# Mutations in a Nanobody Directed at Aeropyrum Thioredoxin

The target is thioredoxin from Aeropyrum.

Target sequence: MSLSYVKEGLAVLEDGRLIYITPEEFRQLLQGDAILAVYSKTCPHCHRDWPQLIQASKEVDVPIVMFIWGSLIGERELSAARLEMNKAGVEGTPTLVFYKEGRIVDKLVGATPWSLKVEKAREIYGGEGHHHHHH

Starting nanobody, numbered sequentially along the chain rather than by an antibody scheme: QVQLQESGGGLVQAGGSLRLSCAASGNVSSIKGVGWYRQAPGKEREFVAGIIAGVTLYADSVKGRFTISRDNAKNTVYLQMNSLKPEDTAVYYCAARTAYSVERYWGQGTQVTVSS

The two are predicted to dock like this:
């Protein structure tokens, strides 16, 4: 489904599918390991990037927590998203913000290939199965 | 269509424990998120706990006391409620959501009453 047809709001993107969430769920998901994805329905770069994000969502192991901005966005959804965008210094769309244990550790600004999105996610989150351990 | 059936409610003294169950049937493969909500007399329905995208979520008022879990083989979600307080008294509802919809499927609810 293209970005033109999705409802604006807060959602989780899981395996290429949108699951709409409340502001409270949005806030709590970002307290863990998650990628905040800030997209706008009026942004041409967001429309071009959308298929890349959809493909990346099938490869990453952390939730992609979406803010999809549009003219019909609810006040509570906008307020929750603005708080996180201000914390991360998000100034444009599309932007991915990488949270690890609730702390912002990196950003990926602009339209990028799905493979770069996945590579960044694996660098930040991908150590669990391959290198541990210690006591 | 998805159907949800809650069980496990009852009367318990403050400090006690209860385990709620929510059994799902019908098109269970369409369920993308599940959760527990509650409604106390004279109040709006409020979020308690949920599982979405493999992540467990809790309302601030229940963190550390309640634990949500899932048994996929039984298509059942549980809410373990410990250290119960009188303010936890409510009807508890199980809810499920599917992709691309803001609507939820709801169970009929189960009463939890915590006496002092």
């Amino acid at each position: 489904m293209s970005l033109s047809y999705v409802k604006e709001g807060l959602a989780v993107l899981e395996d290429g599918r949108l699951i709409y969430i409340t502001p409270e769920e949005f806030r709590q998901l970002l307290q863990g390991d998650a990628i905040l994805a800030v997209y706008s329905k009026t942004c041409p770069h967001c429309h071009r990037d959308w298929p890349q994000l959809i493909q990346a969502s099938k490869e990453v192991d952390v939730p992609i927590v979406m803010f999809i901005w549009g003219s019909l966005i609810g006040e509570r959804e906008l307020s929750a998203a603005r708080l996180e965008m201000n914390k991360a210094g998000v100034e444009g769309t599309p932007t991915l913000v990488f949270y690890k244990e609730g702390r912002i550790v990196d950003k990926l600004v602009g339209a990028t290939p799905w493979s770069l999105k996945v590579e960044k996610a694996r660098e930040i989150y991908g150590g669990e199965g391959h290198h541990h351990h210690h006591h | 269509q998805v159907q949800l059936q809650e069980s496990g409610g009852g009367l318990v003294q403050a400090g006690g424990s209860l385990r709620l169950s929510c059994a799902a049937s019908g098109n269970v493969s369409s369920i993308k998120g599940v959760g527990w909500y509650r409604q106390a007399p004279g109040k709006e329905r409020e979020f308690v706990a949920g599982i979405i995208a493999g992540v467990t979520l809790y309302a601030d008022s229940v963190k550390g006391r309640f634990t949500i879990s899932r048994d996929n083989a039984k298509n059942t979600v549980y809410l373990q409620m410990n250290s119960l307080k009188p303010e936890d008294t409510a009807v508890y509802y199980c809810a499920a959501r599917t992709a691309y919809s803001v609507e939820r499927y709801w169970g009929q609810g189960t009463q939890v009453t915590v006496s002092s």

No binding was measured for any design here; the structures and the effects of mutations are both outputs of computational prediction.

## Trial 1: threonine in place of Ser101

Ser101 sits in CDR3 of the binder, where it makes only marginal contact with the target's Tyr20. The mutation keeps the hydroxyl and adds a methyl group.

The predicted effect of threonine in place of Ser101 on binding is strongly detrimental, so the starting design remains the current lead. The model no longer places the binder confidently, which leaves no new contacts to interpret. The slight contact of Ser101 does not explain so large a loss; the added bulk may disturb the loop itself.

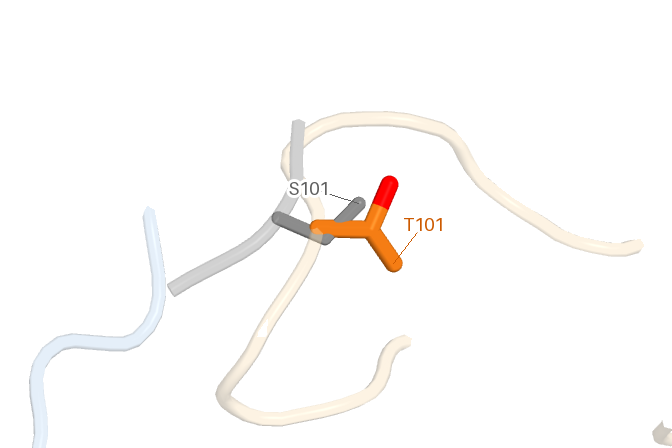
Threonine in place of Ser101, with the old side chain in gray, the new one in orange and the target in blue; no target residue is close enough to be drawn. Throughout, dashed lines are the polar contacts of just the one model drawn; the text counts only contacts that most of the models share.

## Trial 2: leucine in place of Ser101

The same CDR3 position now receives a larger and fully hydrophobic side chain. The residue replaced is again Ser101, with its marginal contact to the target's Tyr20.

In the model, leucine in place of Ser101 renders the binder far less sticky toward the target, and the current lead stays unchanged. Once more the prediction settles on no reliable placement. Threonine and leucine differ in polarity but are both bulkier than serine, so size is the likelier problem, though the contacts cannot confirm it.

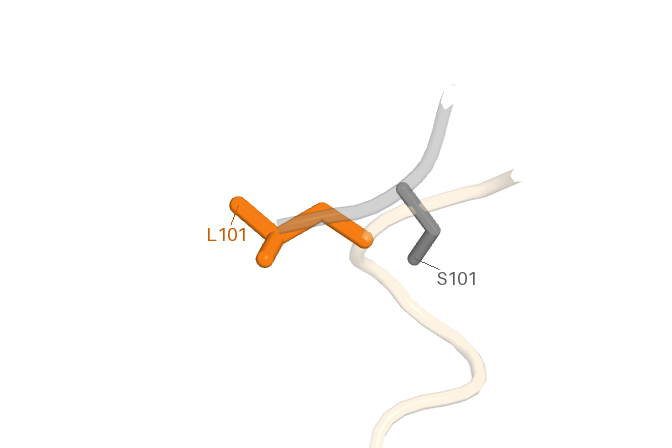
Leucine in place of Ser101, laid onto the earlier design's pose; no target residue is close enough to be drawn.

## Trial 3: alanine in place of Arg97

Arg97, in CDR3, is well connected. It packs against the target's Ile19, its side chain hydrogen-bonds to the backbone of Tyr20, and it forms a salt bridge with Glu25. Alanine can keep neither polar interaction.

If alanine in place of Arg97 is tested, it should come out ahead of the running best, according to the prediction. The mutation is carried forward. Ala97 only grazes Ile19 and Tyr20, but other binder residues take up new contacts: Tyr37 hydrogen-bonds to Glu25, Phe47 packs against Glu25, and Glu44 forms a salt bridge with the target's Arg76. A plausible reading is that removing the long side chain lets the framework residues Tyr37 and Phe47 approach Glu25.

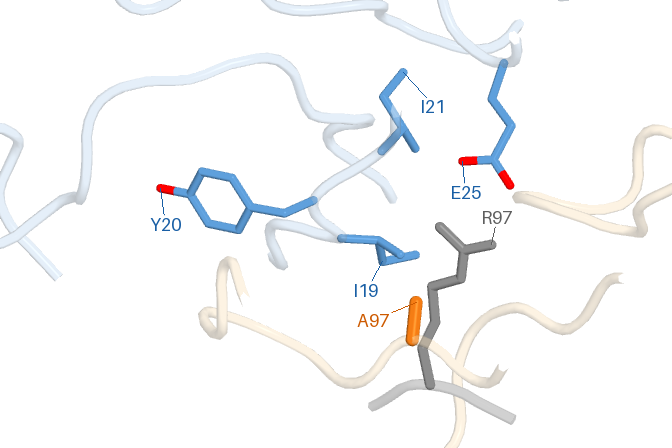
Alanine in place of Arg97, shown with target residues Ile19, Tyr20, Ile21 and Glu25.

## Trial 4: threonine in place of Val102

Val102, also in CDR3, packs against the target's Lys7 and Tyr20. Threonine is similar in size but exchanges a methyl group for a hydroxyl.

Annotation for the binder: threonine in place of Val102 makes it bind the target better, as predicted, and the new lead includes it. Thr102 still packs against Tyr20 but loses its contact with Lys7. The contacts alone therefore do not account for the gain; a polar side chain may simply be better suited to the surroundings of a charged lysine and a tyrosine hydroxyl.

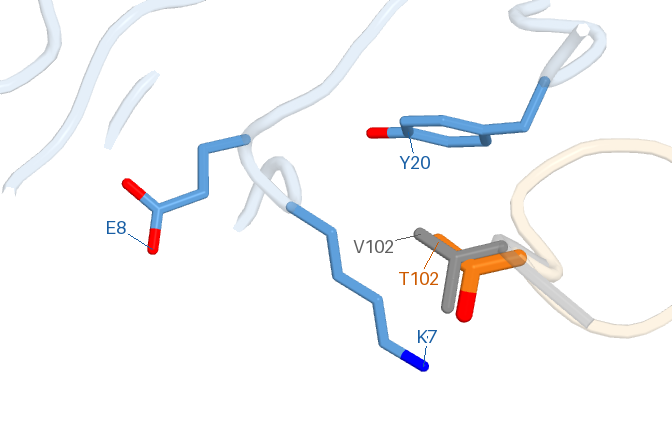
Threonine in place of Val102, shown with target residues Lys7, Glu8 and Tyr20.

## Trial 5: isoleucine in place of Val28

Val28 lies in CDR1 and has no steady contact with the target. Isoleucine extends the hydrophobic side chain by one carbon.

The predicted effect of isoleucine in place of Val28 on binding is neutral, and the mutation is not carried forward. Ile28 also makes no steady target contact. A small change of similar character, away from the interface, would be expected to matter little.

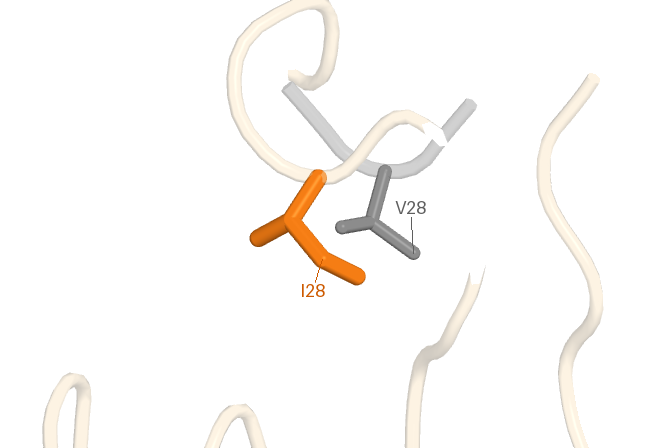
Isoleucine in place of Val28; no target residue is close enough to be drawn.

## Trial 6: methionine in place of Val34, valine in place of Ala53 and glycine in place of Tyr100

Three mutations arrive together. Val34, in CDR1, has no steady target contact. Ala53, in CDR2, packs against the target's Glu14. Tyr100, in CDR3, packs against Met1, Arg17 and Leu18, its side chain hydrogen-bonds to the backbone of Gly16, and its backbone pairs with that of Leu18.

In the model, the three mutations together render the binder stickier toward the target, and all three are carried forward. Met34 remains without steady contact, Val53 reaches Val12 as well as Glu14, and Gly100 only brushes Leu18. Elsewhere, Lys32 gains a salt bridge with Glu14, Tyr37 a hydrogen bond to Thr22, and Phe47 a contact with Gln28, while Leu57 loses Glu25. The larger hydrophobic surface of Val53 may contribute, but this trial cannot divide the credit.

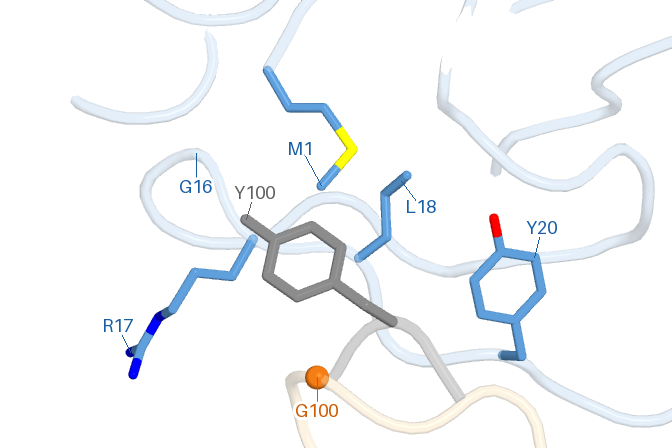
Glycine in place of Tyr100, shown with target residues Met1, Gly16, Arg17, Leu18 and Tyr20.

## Trial 7: tryptophan in place of Ala97

Position 97 in CDR3 now holds alanine, which lightly touches the target's Ile19 and Tyr20. Tryptophan brings a large aromatic ring to the same place.

If tryptophan in place of Ala97 is tested, it should come out far behind the running best, by this prediction, and the lead keeps alanine. Trp97 does find partners, packing against Ile19 and Glu25 and hydrogen-bonding to Glu25. However, Phe47 loses Gln28 and Ile52 loses Ile21. The bulky ring probably gains its own contacts at the expense of its neighbors' fit.

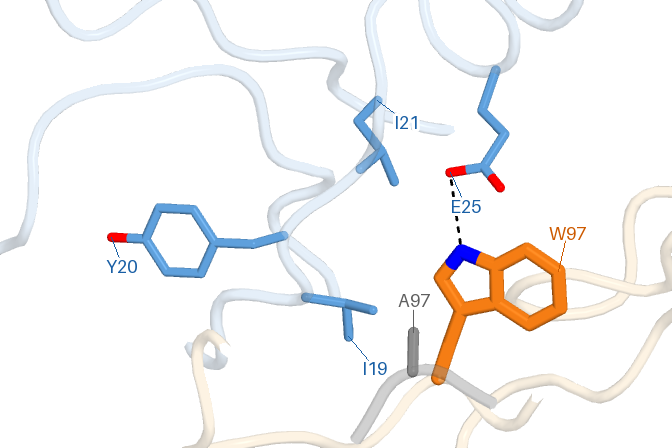
Tryptophan in place of Ala97, shown with target residues Ile19, Tyr20, Ile21 and Glu25.

## Trial 8: tyrosine in place of Arg104

Arg104, near the end of CDR3, forms a salt bridge with the target's Glu25. Tyrosine replaces its positive charge with a neutral aromatic side chain.

Annotation for the binder: tyrosine in place of Arg104 makes it bind the target much worse, as predicted, and Arg104 stays in the lead. The model gives no dependable placement, so no new contacts can be read. Loss of the charge facing Glu25 is a likely cause.

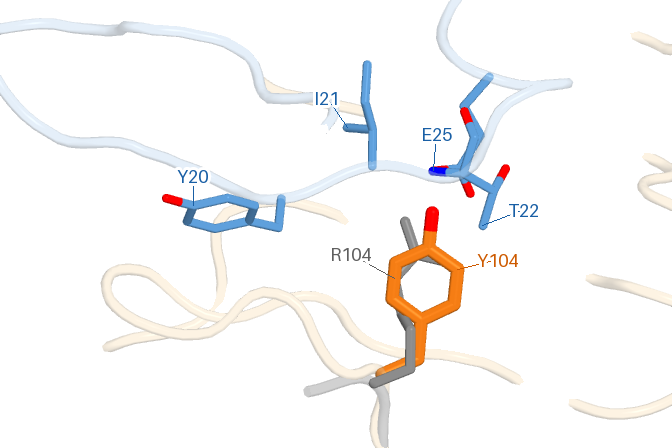
Tyrosine in place of Arg104, laid onto the earlier design's pose, with target residues Tyr20, Ile21, Thr22 and Glu25.

## Trial 9: glutamine in place of Lys32

Lys32, in CDR1, forms a salt bridge with the target's Glu14 and packs against Ile19, but it also lies close to Arg17, which carries the same charge. Glutamine is polar and uncharged.

The predicted effect of glutamine in place of Lys32 on binding is detrimental, and the current lead is retained. Gln32 keeps Ile19 and hydrogen-bonds to Arg17, yet the salt bridge with Glu14 is gone. Relief from the like charge apparently does not make up for losing the opposite one.

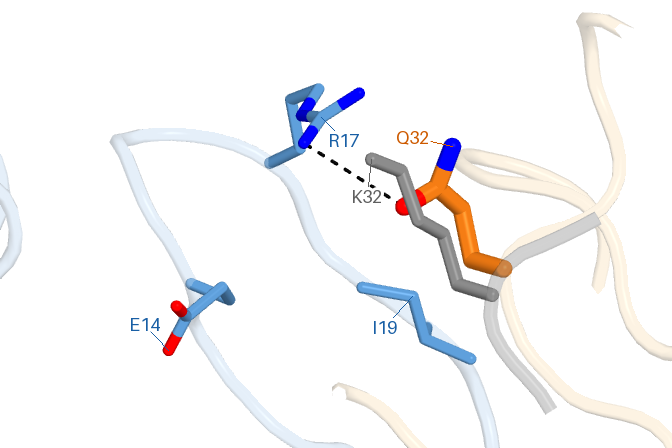
Glutamine in place of Lys32, shown with target residues Glu14, Arg17 and Ile19.

## Trial 10: alanine in place of Val53

Val53, in CDR2, packs against the target's Val12 and Glu14. Alanine shortens this hydrophobic side chain.

In the model, alanine in place of Val53 renders the binder less sticky toward the target, so valine stays. Ala53 keeps Glu14 but no longer packs against Val12, and the salt bridge between Lys32 and Glu14 also disappears. The smaller side chain probably covers too little of the hydrophobic patch at Val12. Because only this position changes, the trial supports valine as a useful part of the earlier three-mutation set.

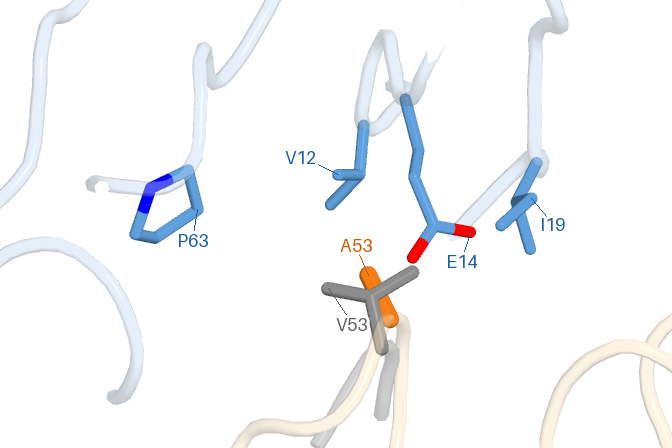
Alanine in place of Val53, shown with target residues Val12, Glu14, Ile19 and Pro63.

## Trial 11: isoleucine in place of Arg104

The CDR3 residue Arg104, with its salt bridge to the target's Glu25, is now exchanged for a hydrophobic side chain.

If isoleucine in place of Arg104 is tested, it should come out far behind the running best, the model predicts, and the lead does not change. No trustworthy placement results. Isoleucine can offer Glu25 neither charge nor a hydrogen bond, which plausibly explains the loss.

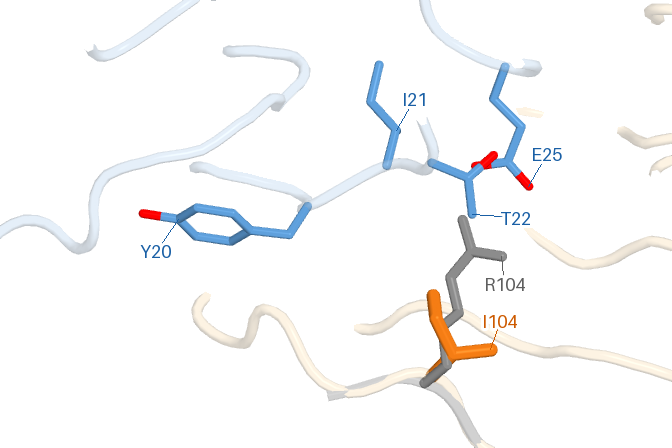
Isoleucine in place of Arg104, laid onto the earlier design's pose, with target residues Tyr20, Ile21, Thr22 and Glu25.

## Trial 12: histidine in place of Arg104

Histidine takes the place of the same arginine, and so of its salt bridge with the target's Glu25. It is smaller, aromatic and able to carry a positive charge.

Annotation for the binder: histidine in place of Arg104 makes it bind the target no differently, as predicted, and arginine is kept. His104 packs against Thr22 and Glu25 and hydrogen-bonds to Glu25. Thr102 and Glu103 both gain polar contacts with Lys7, while Lys32 loses its salt bridge with Glu14. Holding on to Glu25 may be what lets histidine stand in for arginine.

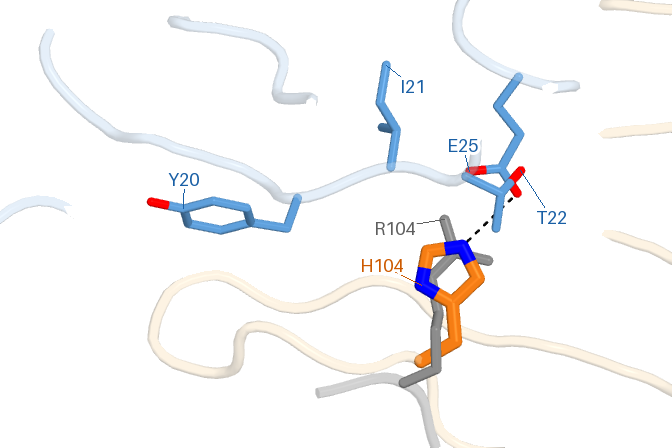
Histidine in place of Arg104, shown with target residues Tyr20, Ile21, Thr22 and Glu25.

## Trial 13: phenylalanine in place of Val53

Val53, which packs against the target's Val12 and Glu14 from CDR2, gives way to a much larger aromatic side chain.

The predicted effect of phenylalanine in place of Val53 on binding is strongly detrimental, and the lead keeps valine. Phe53 retains both contacts and adds Ile19, but Lys32 loses Glu14, Tyr37 loses its hydrogen bond to Thr22, and Phe47 loses Gln28. The ring is probably too large to fit without shifting the rest of the interface.

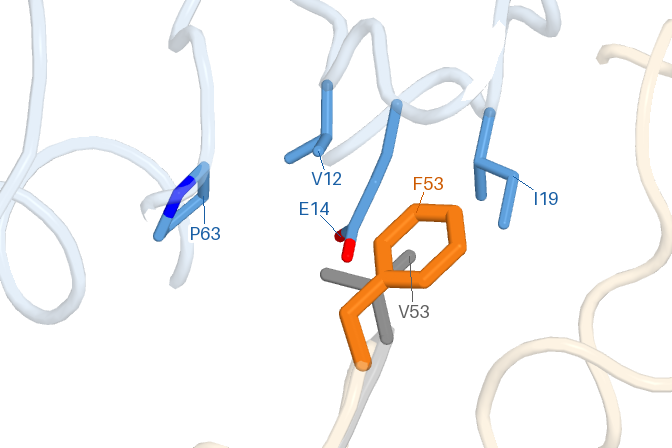
Phenylalanine in place of Val53, shown with target residues Val12, Glu14, Ile19 and Pro63.

## Trial 14: lysine in place of Ala97

Ala97, with its light touch on the target's Ile19 and Tyr20, is replaced by a long, positively charged side chain.

In the model, lysine in place of Ala97 renders the binder far less sticky toward the target, and alanine remains. Lys97 hydrogen-bonds to the backbone of Tyr20 and forms a salt bridge with Glu25. In exchange, Tyr37 loses its hydrogen bonds to Thr22 and Glu25, and Lys32 loses Glu14. The long side chain likely displaces a network that is worth more than its own contacts.

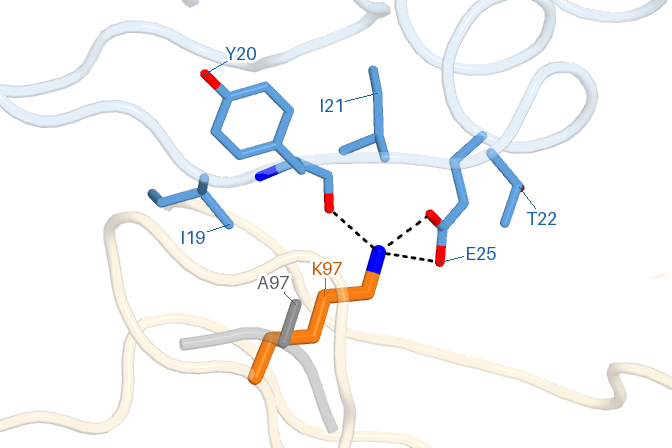
Lysine in place of Ala97, shown with target residues Ile19, Tyr20, Ile21, Thr22 and Glu25.

## Trial 15: asparagine in place of Arg104

Asparagine, short and polar but uncharged, replaces Arg104 and its salt bridge with the target's Glu25.

If asparagine in place of Arg104 is tested, it should come out far behind the running best, again as a prediction, and the lead is unchanged. The model finds no convincing placement. Polarity alone seems insufficient here, perhaps because asparagine lacks both the charge and the length of arginine.

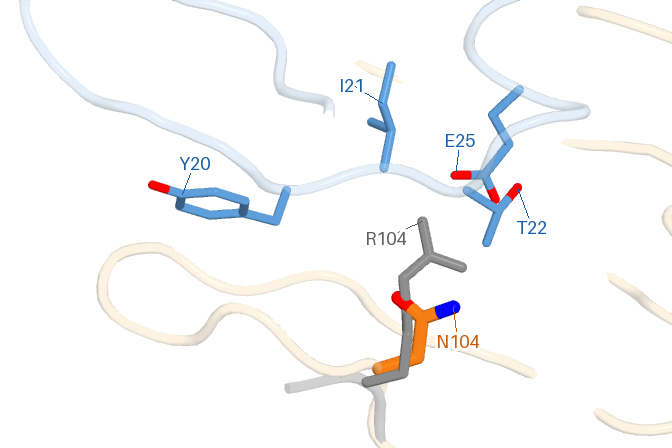
Asparagine in place of Arg104, laid onto the earlier design's pose, with target residues Tyr20, Ile21, Thr22 and Glu25.

## Trial 16: histidine in place of Tyr58, aspartate in place of Ala99 and leucine in place of Gly100

Three mutations are again combined. Tyr58, in CDR2, hydrogen-bonds through its backbone to the target's Gln28. In CDR3, Ala99 packs against Arg17 and Gly100 lightly touches Leu18.

Annotation for the binder: the three mutations together make it bind the target no differently, as predicted, and none is carried forward. His58 barely meets Gln28, Asp99 adds a salt bridge to its packing against Arg17, and Leu100 has no steady contact. Thr102 gains a hydrogen bond to Lys7, while Lys32 loses Glu14. The new charge pair may offset losses elsewhere, but the separate effects cannot be told apart.

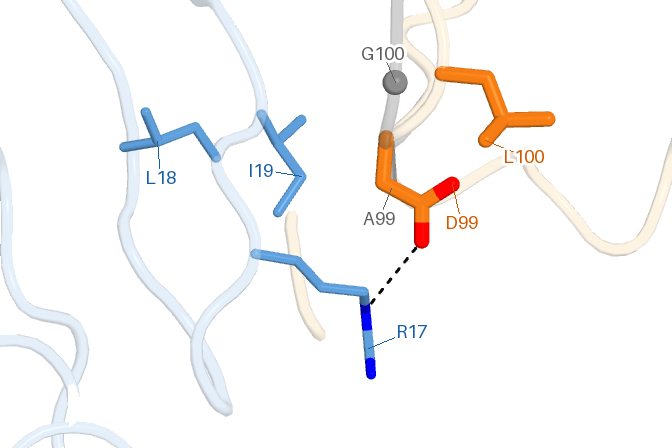
Aspartate in place of Ala99 and leucine in place of Gly100, shown with target residues Arg17, Leu18 and Ile19.

## The final design

The overall best is the lead established in Trial 6. It carries methionine at 34, valine at 53, alanine at 97, threonine at 102 and glycine at 100, and it is predicted to bind far better than the starting design, with a confidently modelled interface.

Final sequence: QVQLQESGGGLVQAGGSLRLSCAASGNVSSIKGMGWYRQAPGKEREFVAGIIVGVTLYADSVKGRFTISRDNAKNTVYLQMNSLKPEDTAVYYCAAATAGSTERYWGQGTQVTVSS

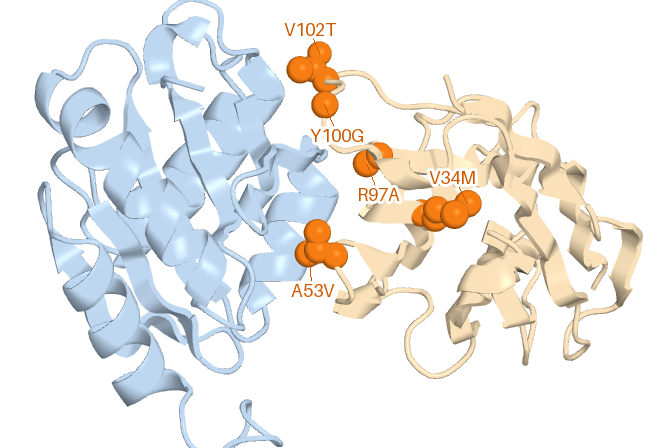
The whole final complex, with the target in pale blue, the binder in pale orange and the side chains that differ from the start as orange spheres.

## What this target wants from a binder

The predictions favor a binder that answers the target's Glu25 from position 104. Arginine does this with a salt bridge and histidine serves about equally well, whereas tyrosine, isoleucine and asparagine all fail badly. They also favor lysine at 32, where it can pair with Glu14, although two variants lose that pairing without a net penalty.

At position 53, a mid-sized hydrophobic side chain suits Val12 and Glu14: alanine is too small and phenylalanine too large. At position 97, small is best. Arginine, lysine and tryptophan all make more contacts there than alanine, yet all fare worse, apparently because Tyr37 and Phe47 need the room. Position 101 is best left as serine, and threonine is preferred to valine at 102, beside Tyr20.

Hydrophobic residues at 52, 55 and 57 cover Ile21, Leu29 and neighboring residues in the final model, but they are never varied, so their importance is untested. Glycine at 100 and methionine at 34 come only as part of a successful set, and their own value remains open. The broader lesson is to judge a side chain by what it does to the whole interface: at 97 and 53, added contacts come with predicted losses.